# Designing a minibinder against an ABM domain-containing protein

The target is an ABM domain-containing protein from Actinomycetes.

Target sequence: MRATWLKVVPDQLSRSLEFYRSSVLPELEQLDGFCSASLMVDHPACRRAVACSTFDSMDAMARNRDRATELRSRRVRELGAEVIDVAEFELAIAHLRVPELV

Starting binder sequence: SMSDQEWNETLASTVIGADIVVVLLRRGDISLRRALALLYNAKSQAETLIEVSRKKGDKLGLEYAEDAKSSIEELIEATKKKLQ

Co-folded model of the target and the binder:
Amino acid sequence: MRATWLKVVPDQLSRSLEFYRSSVLPELEQLDGFCSASLMVDHPACRRAVACSTFDSMDAMARNRDRATELRSRRVRELGAEVIDVAEFELAIAHLRVPELV
Amino acid sequence: SMSDQEWNETLASTVIGADIVVVLLRRGDISLRRALALLYNAKSQAETLIEVSRKKGDKLGLEYAEDAKSSIEELIEATKKKLQ
């Protein structure tokens, strides 16, 4: 998983979400090993967001890092958004719960 | 009642949980049936968030929770097709 922490301007939130859907997601889908992406917003303050992208291996994520960085830099400039941090994570433990059936 | 922090944590758990299911499926680390069970649980969590947002009159939170539910439903349908 690659996570990007962003400052959000609340007045621009709807425009930023639409831009993420229409422009950012299609480009993320072209990254090597792409599995899924999500964007979460700090609700209700809407001052921060985290964008997550998942990949099928650490090697795939490493191979696509430079392209992903280029895309992010261009998108940040176009929207005037501020990147707080970017980090890459390996899935070490996945404890997912399925409710027991009665 | 659910606090804003609990709501945000539940949404994050729901969305990231679904992302992890996709990764595990792509890696072959879980079965299609177990993935489906996990996705139905994530859908149920999204439905809880929808109900909470609706009761509060929170239109933006409702939009976020409905988008999460819709995305999970697409994953459920895709997973079902692979079982056939």
């Amino acid at each position: 998983m690659r996570a990007t922490w962003l400052k959000v301007v609340p007045d621009q939130l709807s425009r930023s979400l639409e831009f993420y859907r229409s422009s950012v997601l299609p480009e993320l889908e072209q990254l090597d090993g792409f599995c899924s992406a999500s964007l979460m917003v700090d609700h209700p303050a809407c001052r921060r967001a985290v964008a997550c992208s998942t990949f099928d291996s650490m090697d795939a994520m490493a191979r696509n890092r430079d392209r992903a960085t280029e895309l992010r830099s261009r998108r940040v400039r176009e929207l005037g958004a501020e990147v707080i941090d970017v980090a890459e994570f390996e899935l070490a433990i996945a404890h997912l719960r399925v409710p027991e059936l009665v | 009642s659910m606090s804003d922090q609990e709501w945000n944590e539940t949404l994050a758990s729901t969305v990231i949980g679904a992302d992890i299911v996709v990764v595990l499926l792509r890696r072959g680390d879980i079965s299609l049936r177990r993935a489906l069970a996990l996705l139905y649980n994530a859908k149920s969590q999204a439905e809880t968030l929808i109900e909470v947002s609706r009761k509060k009159g929170d239109k933006l939170g409702l939009e976020y929770a409905e988008d999460a539910k819709s995305s999970i439903e697409e994953l459920i349908e895709a997973t079902k097709k692979k079982l056939q």

All structures here are computed, and every outcome is a prediction of how binding changes, with no measurement behind it.

1. I20W ranks about the same as the starting design. In helix 1 of the binder, I20 rests against the target's L96, whereas the larger tryptophan lies against target M1 and L91 instead. One hydrophobic contact surface is exchanged for another, apparently of similar value, and the starting design remains the best design so far.

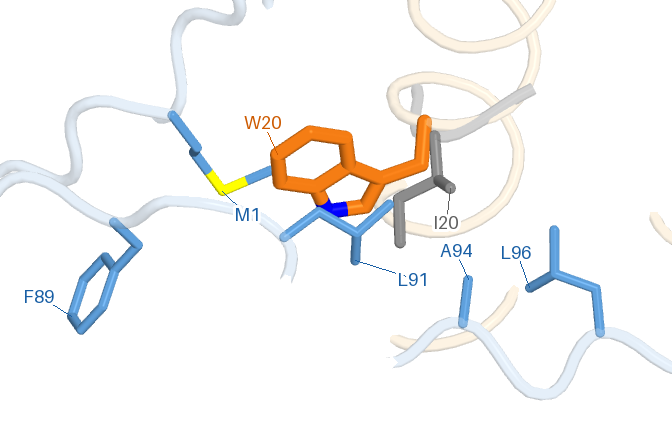
I20W near target M1, F89, L91, A94 and L96, with the old side chain gray, the new one orange and target residues blue. Throughout, dashed lines are the polar contacts of just the one model drawn; only those that persist from model to model count as bonds in the text.

2. L24M is disfavored by the calculation. L24, also in helix 1, only grazes target L91, A94 and L96, yet with methionine the complex can no longer be modelled reliably. Such light contacts explain little, though branched leucine may hold the local structure better than a flexible chain does. Leucine stays.

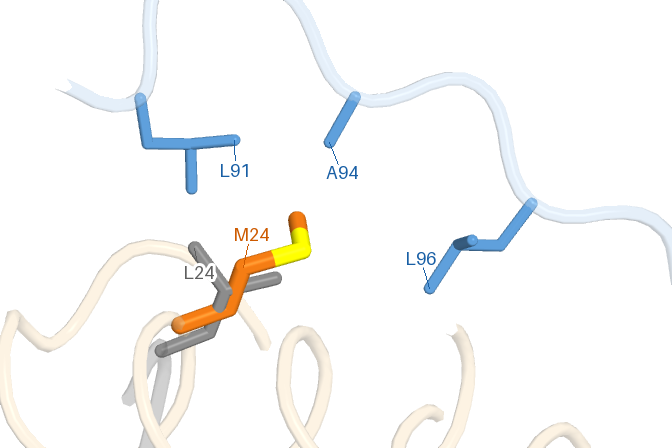
L24M beside target L91, A94 and L96.

3. With L38I, predicted affinity is lower. From helix 2, the binder's L38 meets L96 and V98 in a target loop; the isoleucine variant has no dependable placement on the target. Isoleucine is the same size but branches nearer the backbone, which may suit both the helix and this hydrophobic patch less well. The mutation is dropped.

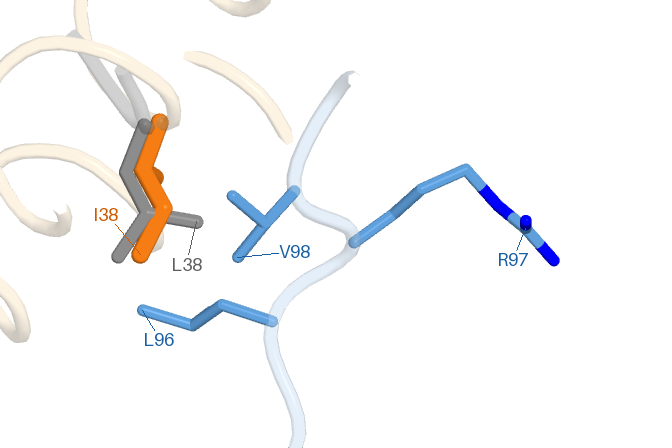
L38I with target L96, R97 and V98.

4. I16L leaves predicted binding essentially unchanged. I16, in helix 1, lies against target M1, M40 and C52. Leucine keeps M40 and C52 but lets go of M1, while elsewhere the binder's N41 picks up target V98. These greasy, sulfur-containing target side chains seem to accept either isomer, and I16 is retained.

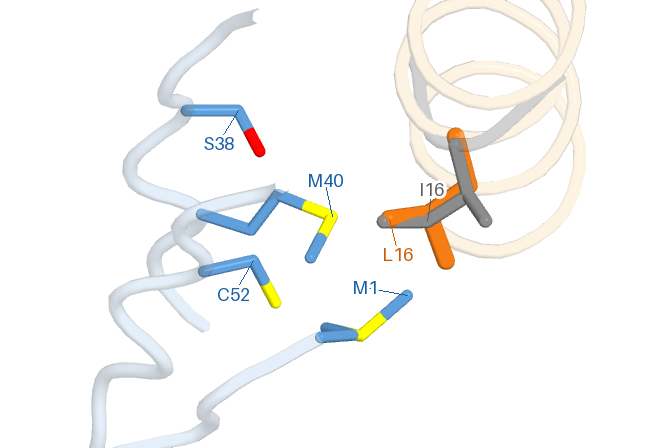
I16L among target M1, S38, M40 and C52.

5. N8T gives a predicted loss. The binder's N8, in helix 1, leans on target H43 and hydrogen-bonds to its backbone. With threonine, the position of the binder becomes uncertain. Threonine is polar too, but its hydroxyl may be too close to the helix to make the same bond. N8 is kept.

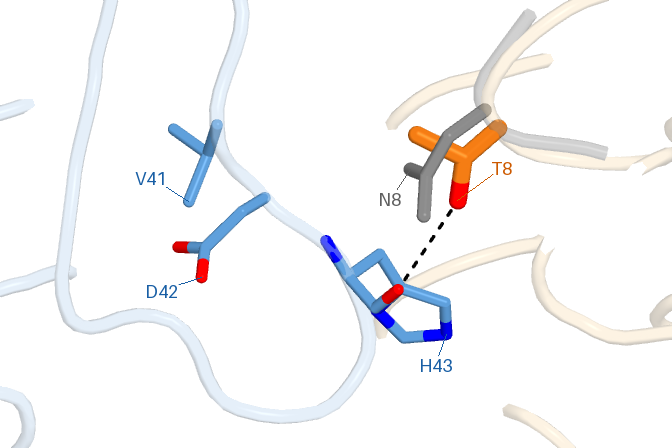
N8T next to target V41, D42 and H43.

6. D4Y is favored by the calculation. Near the start of helix 1, the binder's D4 touches only target P44, while tyrosine covers both P44 and H43. An aromatic ring offers a broad face to proline and histidine rings, which plausibly serves this loop better than a small, charged carboxylate. This variant becomes the best design so far.

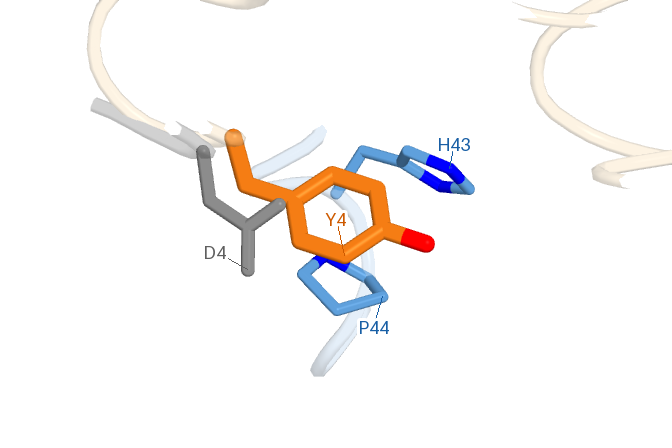
D4Y at target H43 and P44.

7. G61H ranks far worse than the D4Y design. G61, in helix 3 of the binder, makes only glancing contact with target H43, and the histidine variant yields no trustworthy complex. Binder W7, N8, D58 and L60 already gather around H43, so a ring added here probably finds no room. Glycine stays.

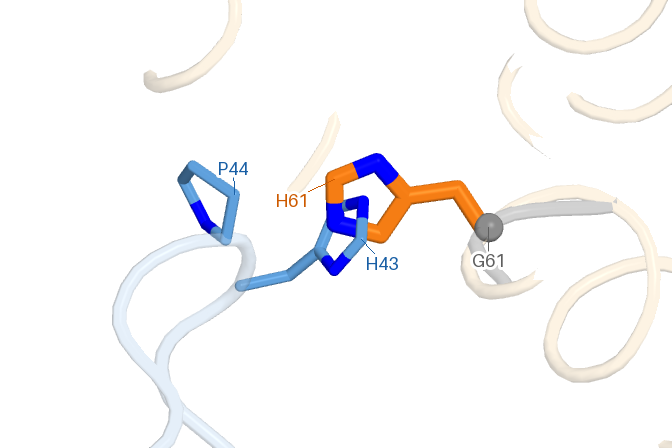
G61H near target H43 and P44, with the variant laid onto the earlier design's pose.

8. For G61E, the predicted loss is large. Glycine's faint contact with target H43 again gives way to an unreliable model. Glutamate could in principle pair with a histidine, but it fares as poorly as the ring did. Since two unlike side chains both lose, lack of space is the likelier cause, and G61 is retained.

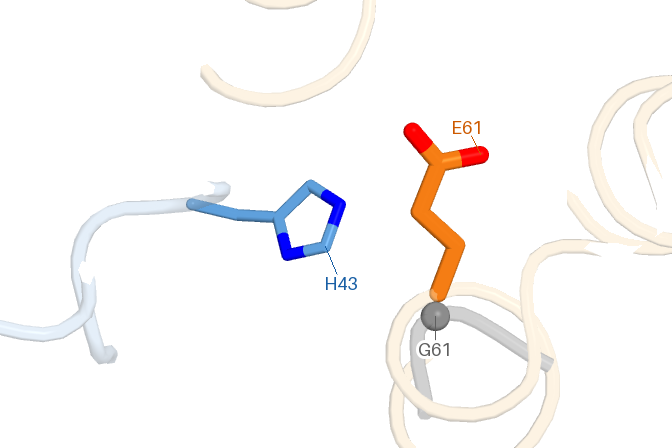
G61E beside target H43.

9. L24A is predicted to weaken binding greatly. Although the binder's L24 merely brushes target L91, A94 and L96, cutting it back to alanine leaves no well-defined complex. Together with L24M, this suggests that leucine's size and shape both matter, perhaps in supporting the binder's own fold. The mutation is not kept.

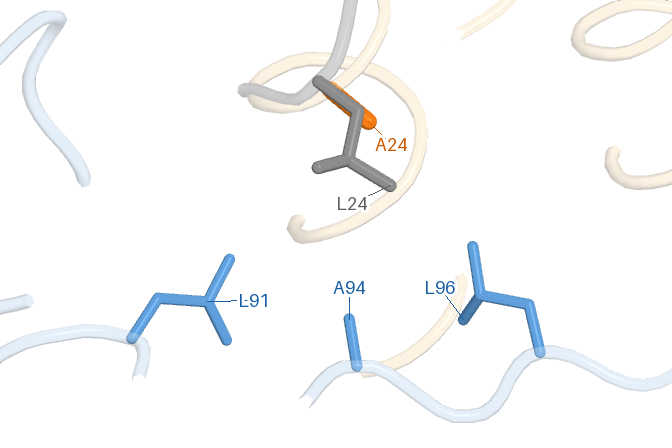
L24A with target L91, A94 and L96.

10. Predicted affinity is much lower with W7T. W7, in helix 1, sets its indole against target H43, and with threonine the binder cannot be placed with any certainty. A small polar side chain presumably cannot replace that wide aromatic surface, and its branching is also less suited to a helix. W7 stays.

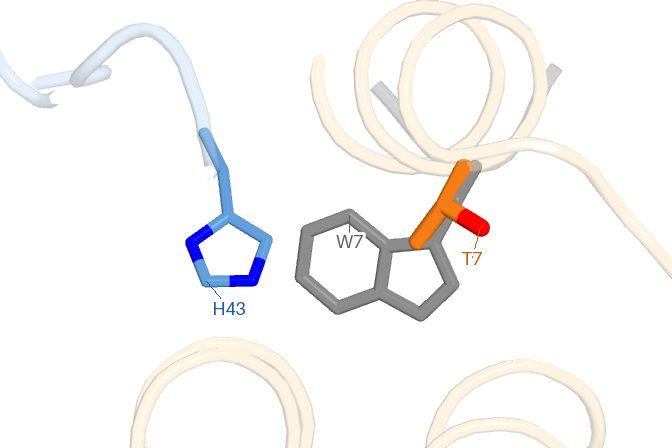
W7T next to target H43.

11. N8Q is strongly disfavored by the calculation. Glutamine keeps the amide with which the binder's N8 bonds to the backbone of target H43, but carries it one carbon farther out, and the modelled complex becomes doubtful. With threonine shorter and glutamine longer, the inference is that this bond needs asparagine's particular reach. N8 remains.

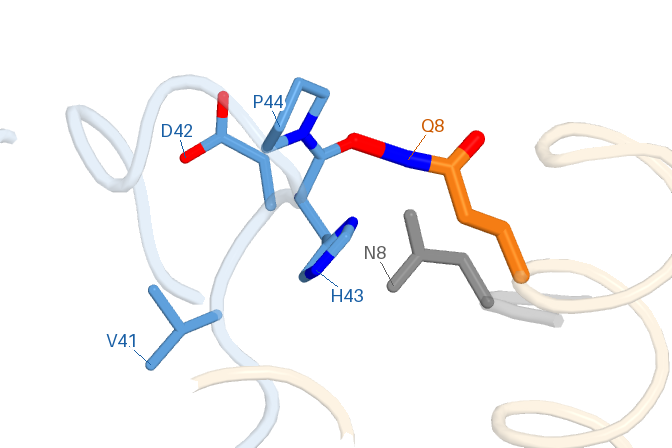
N8Q near target V41, D42, H43 and P44.

12. D19M brings a predicted gain. In helix 1, the binder's D19 hydrogen-bonds to target S36 and S38 and touches T54. Methionine gives up those bonds and spreads over S36, A37, S38, C52 and T54, all in target strands; the binder's Y64 also gains contact with target H43. Burying a carboxylate means stripping away its water, a cost that the serine bonds may not repay, whereas methionine can cover the sheet without that penalty. The best design so far is now D4Y+D19M.

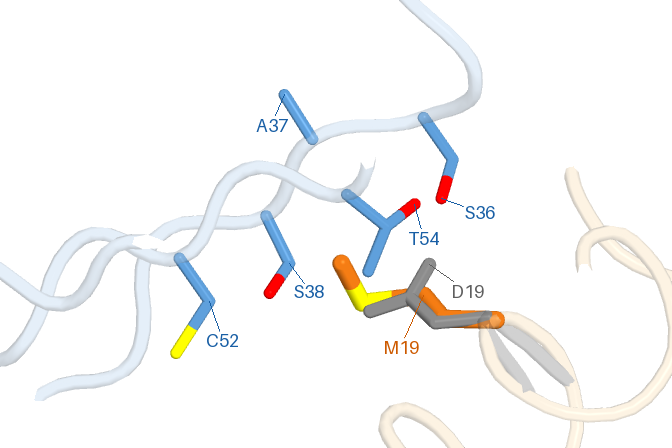
D19M over target S36, A37, S38, C52 and T54.

13. I20W, made this time on D4Y+D19M, ranks better. In this background, the binder's I20 only skims target L91, A94 and L96, while tryptophan settles against M1, E90 and L91. Its neighbors engage as well: binder I16 meets target M1, binder L24 meets target L91, and binder R27 forms a salt bridge with target E90. The same mutation was neutral in variant 1, so its value appears to depend on the earlier mutations, perhaps the adjacent M19, although that is not tested separately. D4Y+D19M+I20W becomes the best design so far.

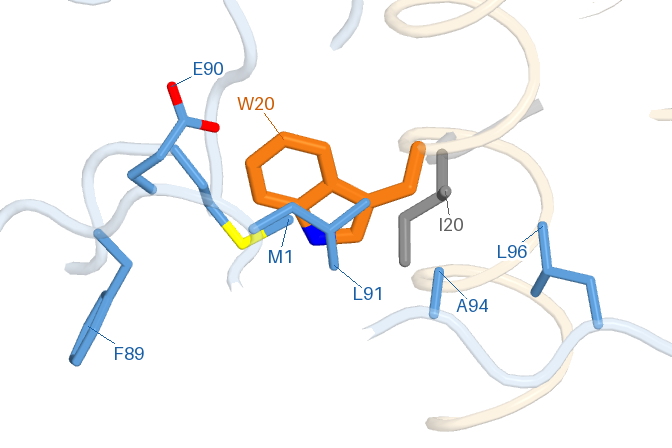
I20W among target M1, F89, E90, L91, A94 and L96.

14. L60Q makes no clear difference to predicted affinity. The binder's L60, in helix 3, touches target H43, and glutamine does the same. This side of the histidine seems to accept a polar or a nonpolar neighbor of similar size. With nothing gained, L60 is kept.

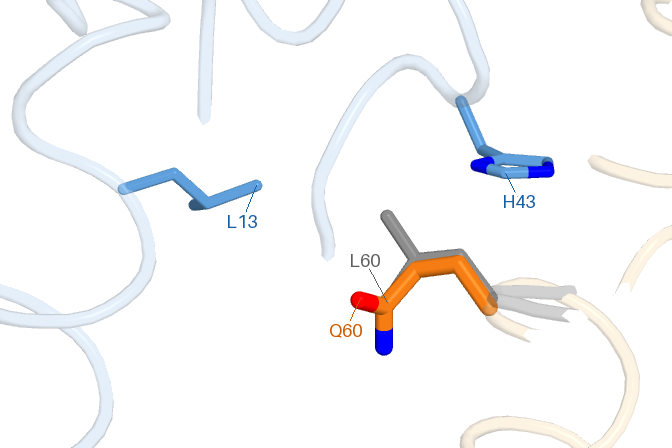
L60Q with target L13 and H43.

15. N8H produces a large predicted loss. In place of the binder asparagine's hydrogen bond to the backbone of target H43, there is no reliably modelled interface. Histidine can donate and accept hydrogen bonds, but its ring is bulkier and points them differently. Like threonine and glutamine, it probably misses the required geometry, so N8 stays.

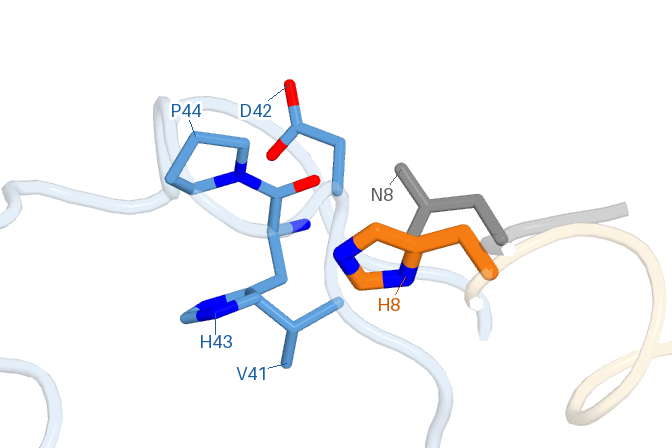
N8H beside target V41, D42, H43 and P44.

16. W20L is predicted to weaken binding considerably. Of the target residues that W20 touches, M1, E90 and L91, leucine keeps only L91. Binder I16 also loses target M1, and binder R27 loses both its salt bridge to target E90 and a hydrogen bond to the backbone of target D56. Leucine, like isoleucine in this background, seems too small to span the site and hold the neighboring contacts in place. Tryptophan is retained.

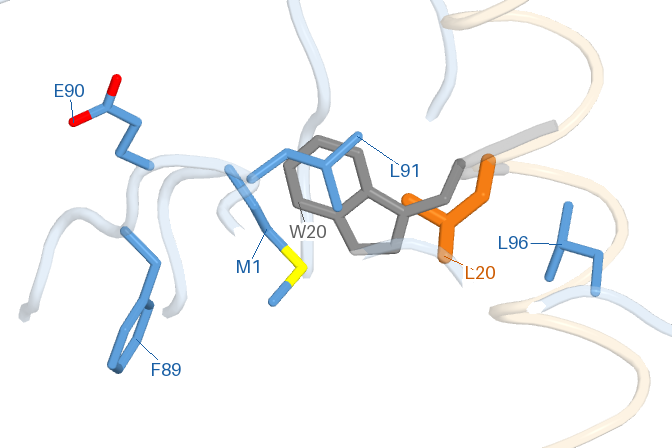
W20L near target M1, F89, E90, L91 and L96.

17. R26M ranks worse. R26, in helix 1 of the binder, lies along target C35 and forms a salt bridge with target D56. Methionine scarcely reaches either, and binder V22 also loses its contact with C35. A long neutral chain cannot pair with aspartate, and the missing charge likely loosens this end of the helix on the target. R26 stays.

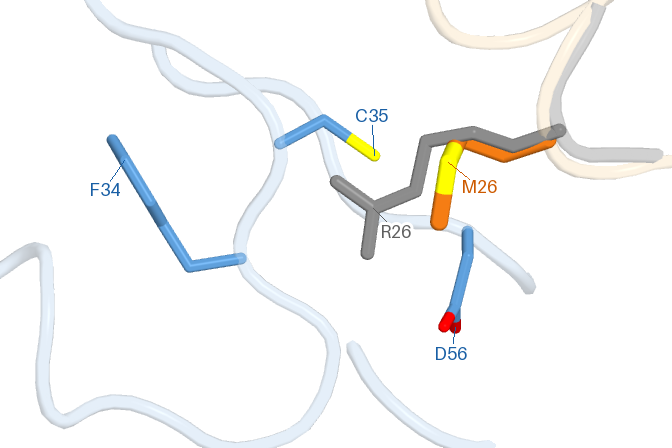
R26M with target F34, C35 and D56.

18. The calculation is indifferent to S70R. Neither serine nor arginine at this position in helix 3 makes a lasting contact with the target. An added charge with no partner would be expected to do little, and the mutation is not carried forward.

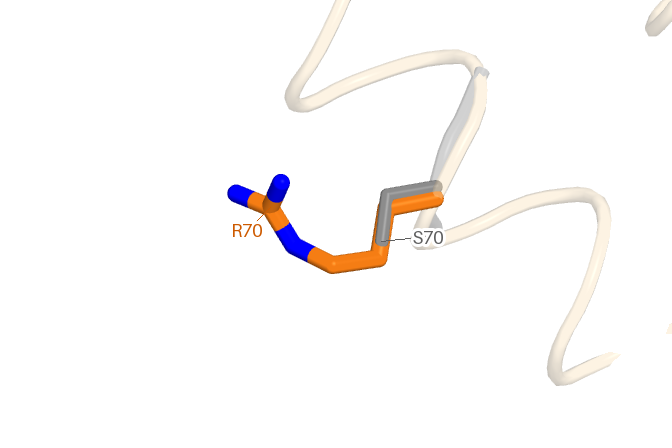
S70R, with no target residue close enough to be drawn.

The best design overall is D4Y+D19M+I20W, which ranks far better than the starting design and has a confidently predicted interface.

Final binder sequence: SMSYQEWNETLASTVIGAMWVVVLLRRGDISLRRALALLYNAKSQAETLIEVSRKKGDKLGLEYAEDAKSSIEELIEATKKKLQ

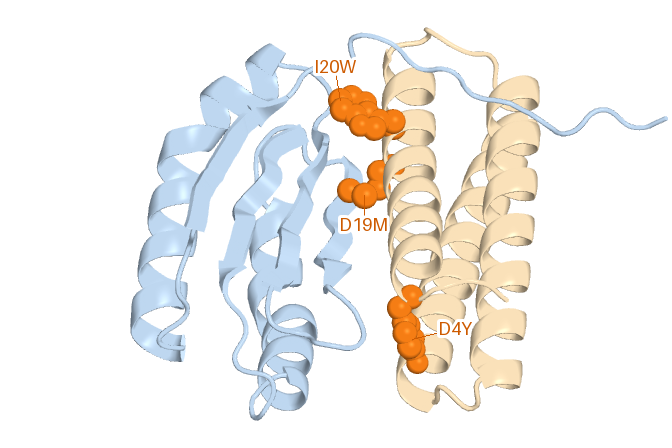
The final complex, with the target pale blue, the binder pale orange and the side chains that differ from the start as orange spheres.

The predictions favor a binder whose first helix carries most of the interface. At the target's H43 and P44 loop, they favor aromatic rings at binder positions 4 and 7, asparagine at 8 for the backbone hydrogen bond, and glycine at 61, where space seems tight. Over the target's strands, they favor methionine rather than aspartate at binder position 19, with isoleucine or leucine at 16. Once Y4 and M19 are present, tryptophan is preferred at 20, bridging target M1, E90 and L91.

Around this center, the calculation favors leucine at binder positions 24 and 38, near the target's L91 to V98 stretch, and arginine at 26 opposite target D56. Binder R27 pairs with target E90 in the model but was never mutated. Positions 60 and 70 tolerate the polar replacements tried. The changes to avoid, by these predictions, are shrinking W7 or W20, adding bulk at G61, removing the charge of R26, and assuming that a similar side chain can stand in for N8, L24 or L38.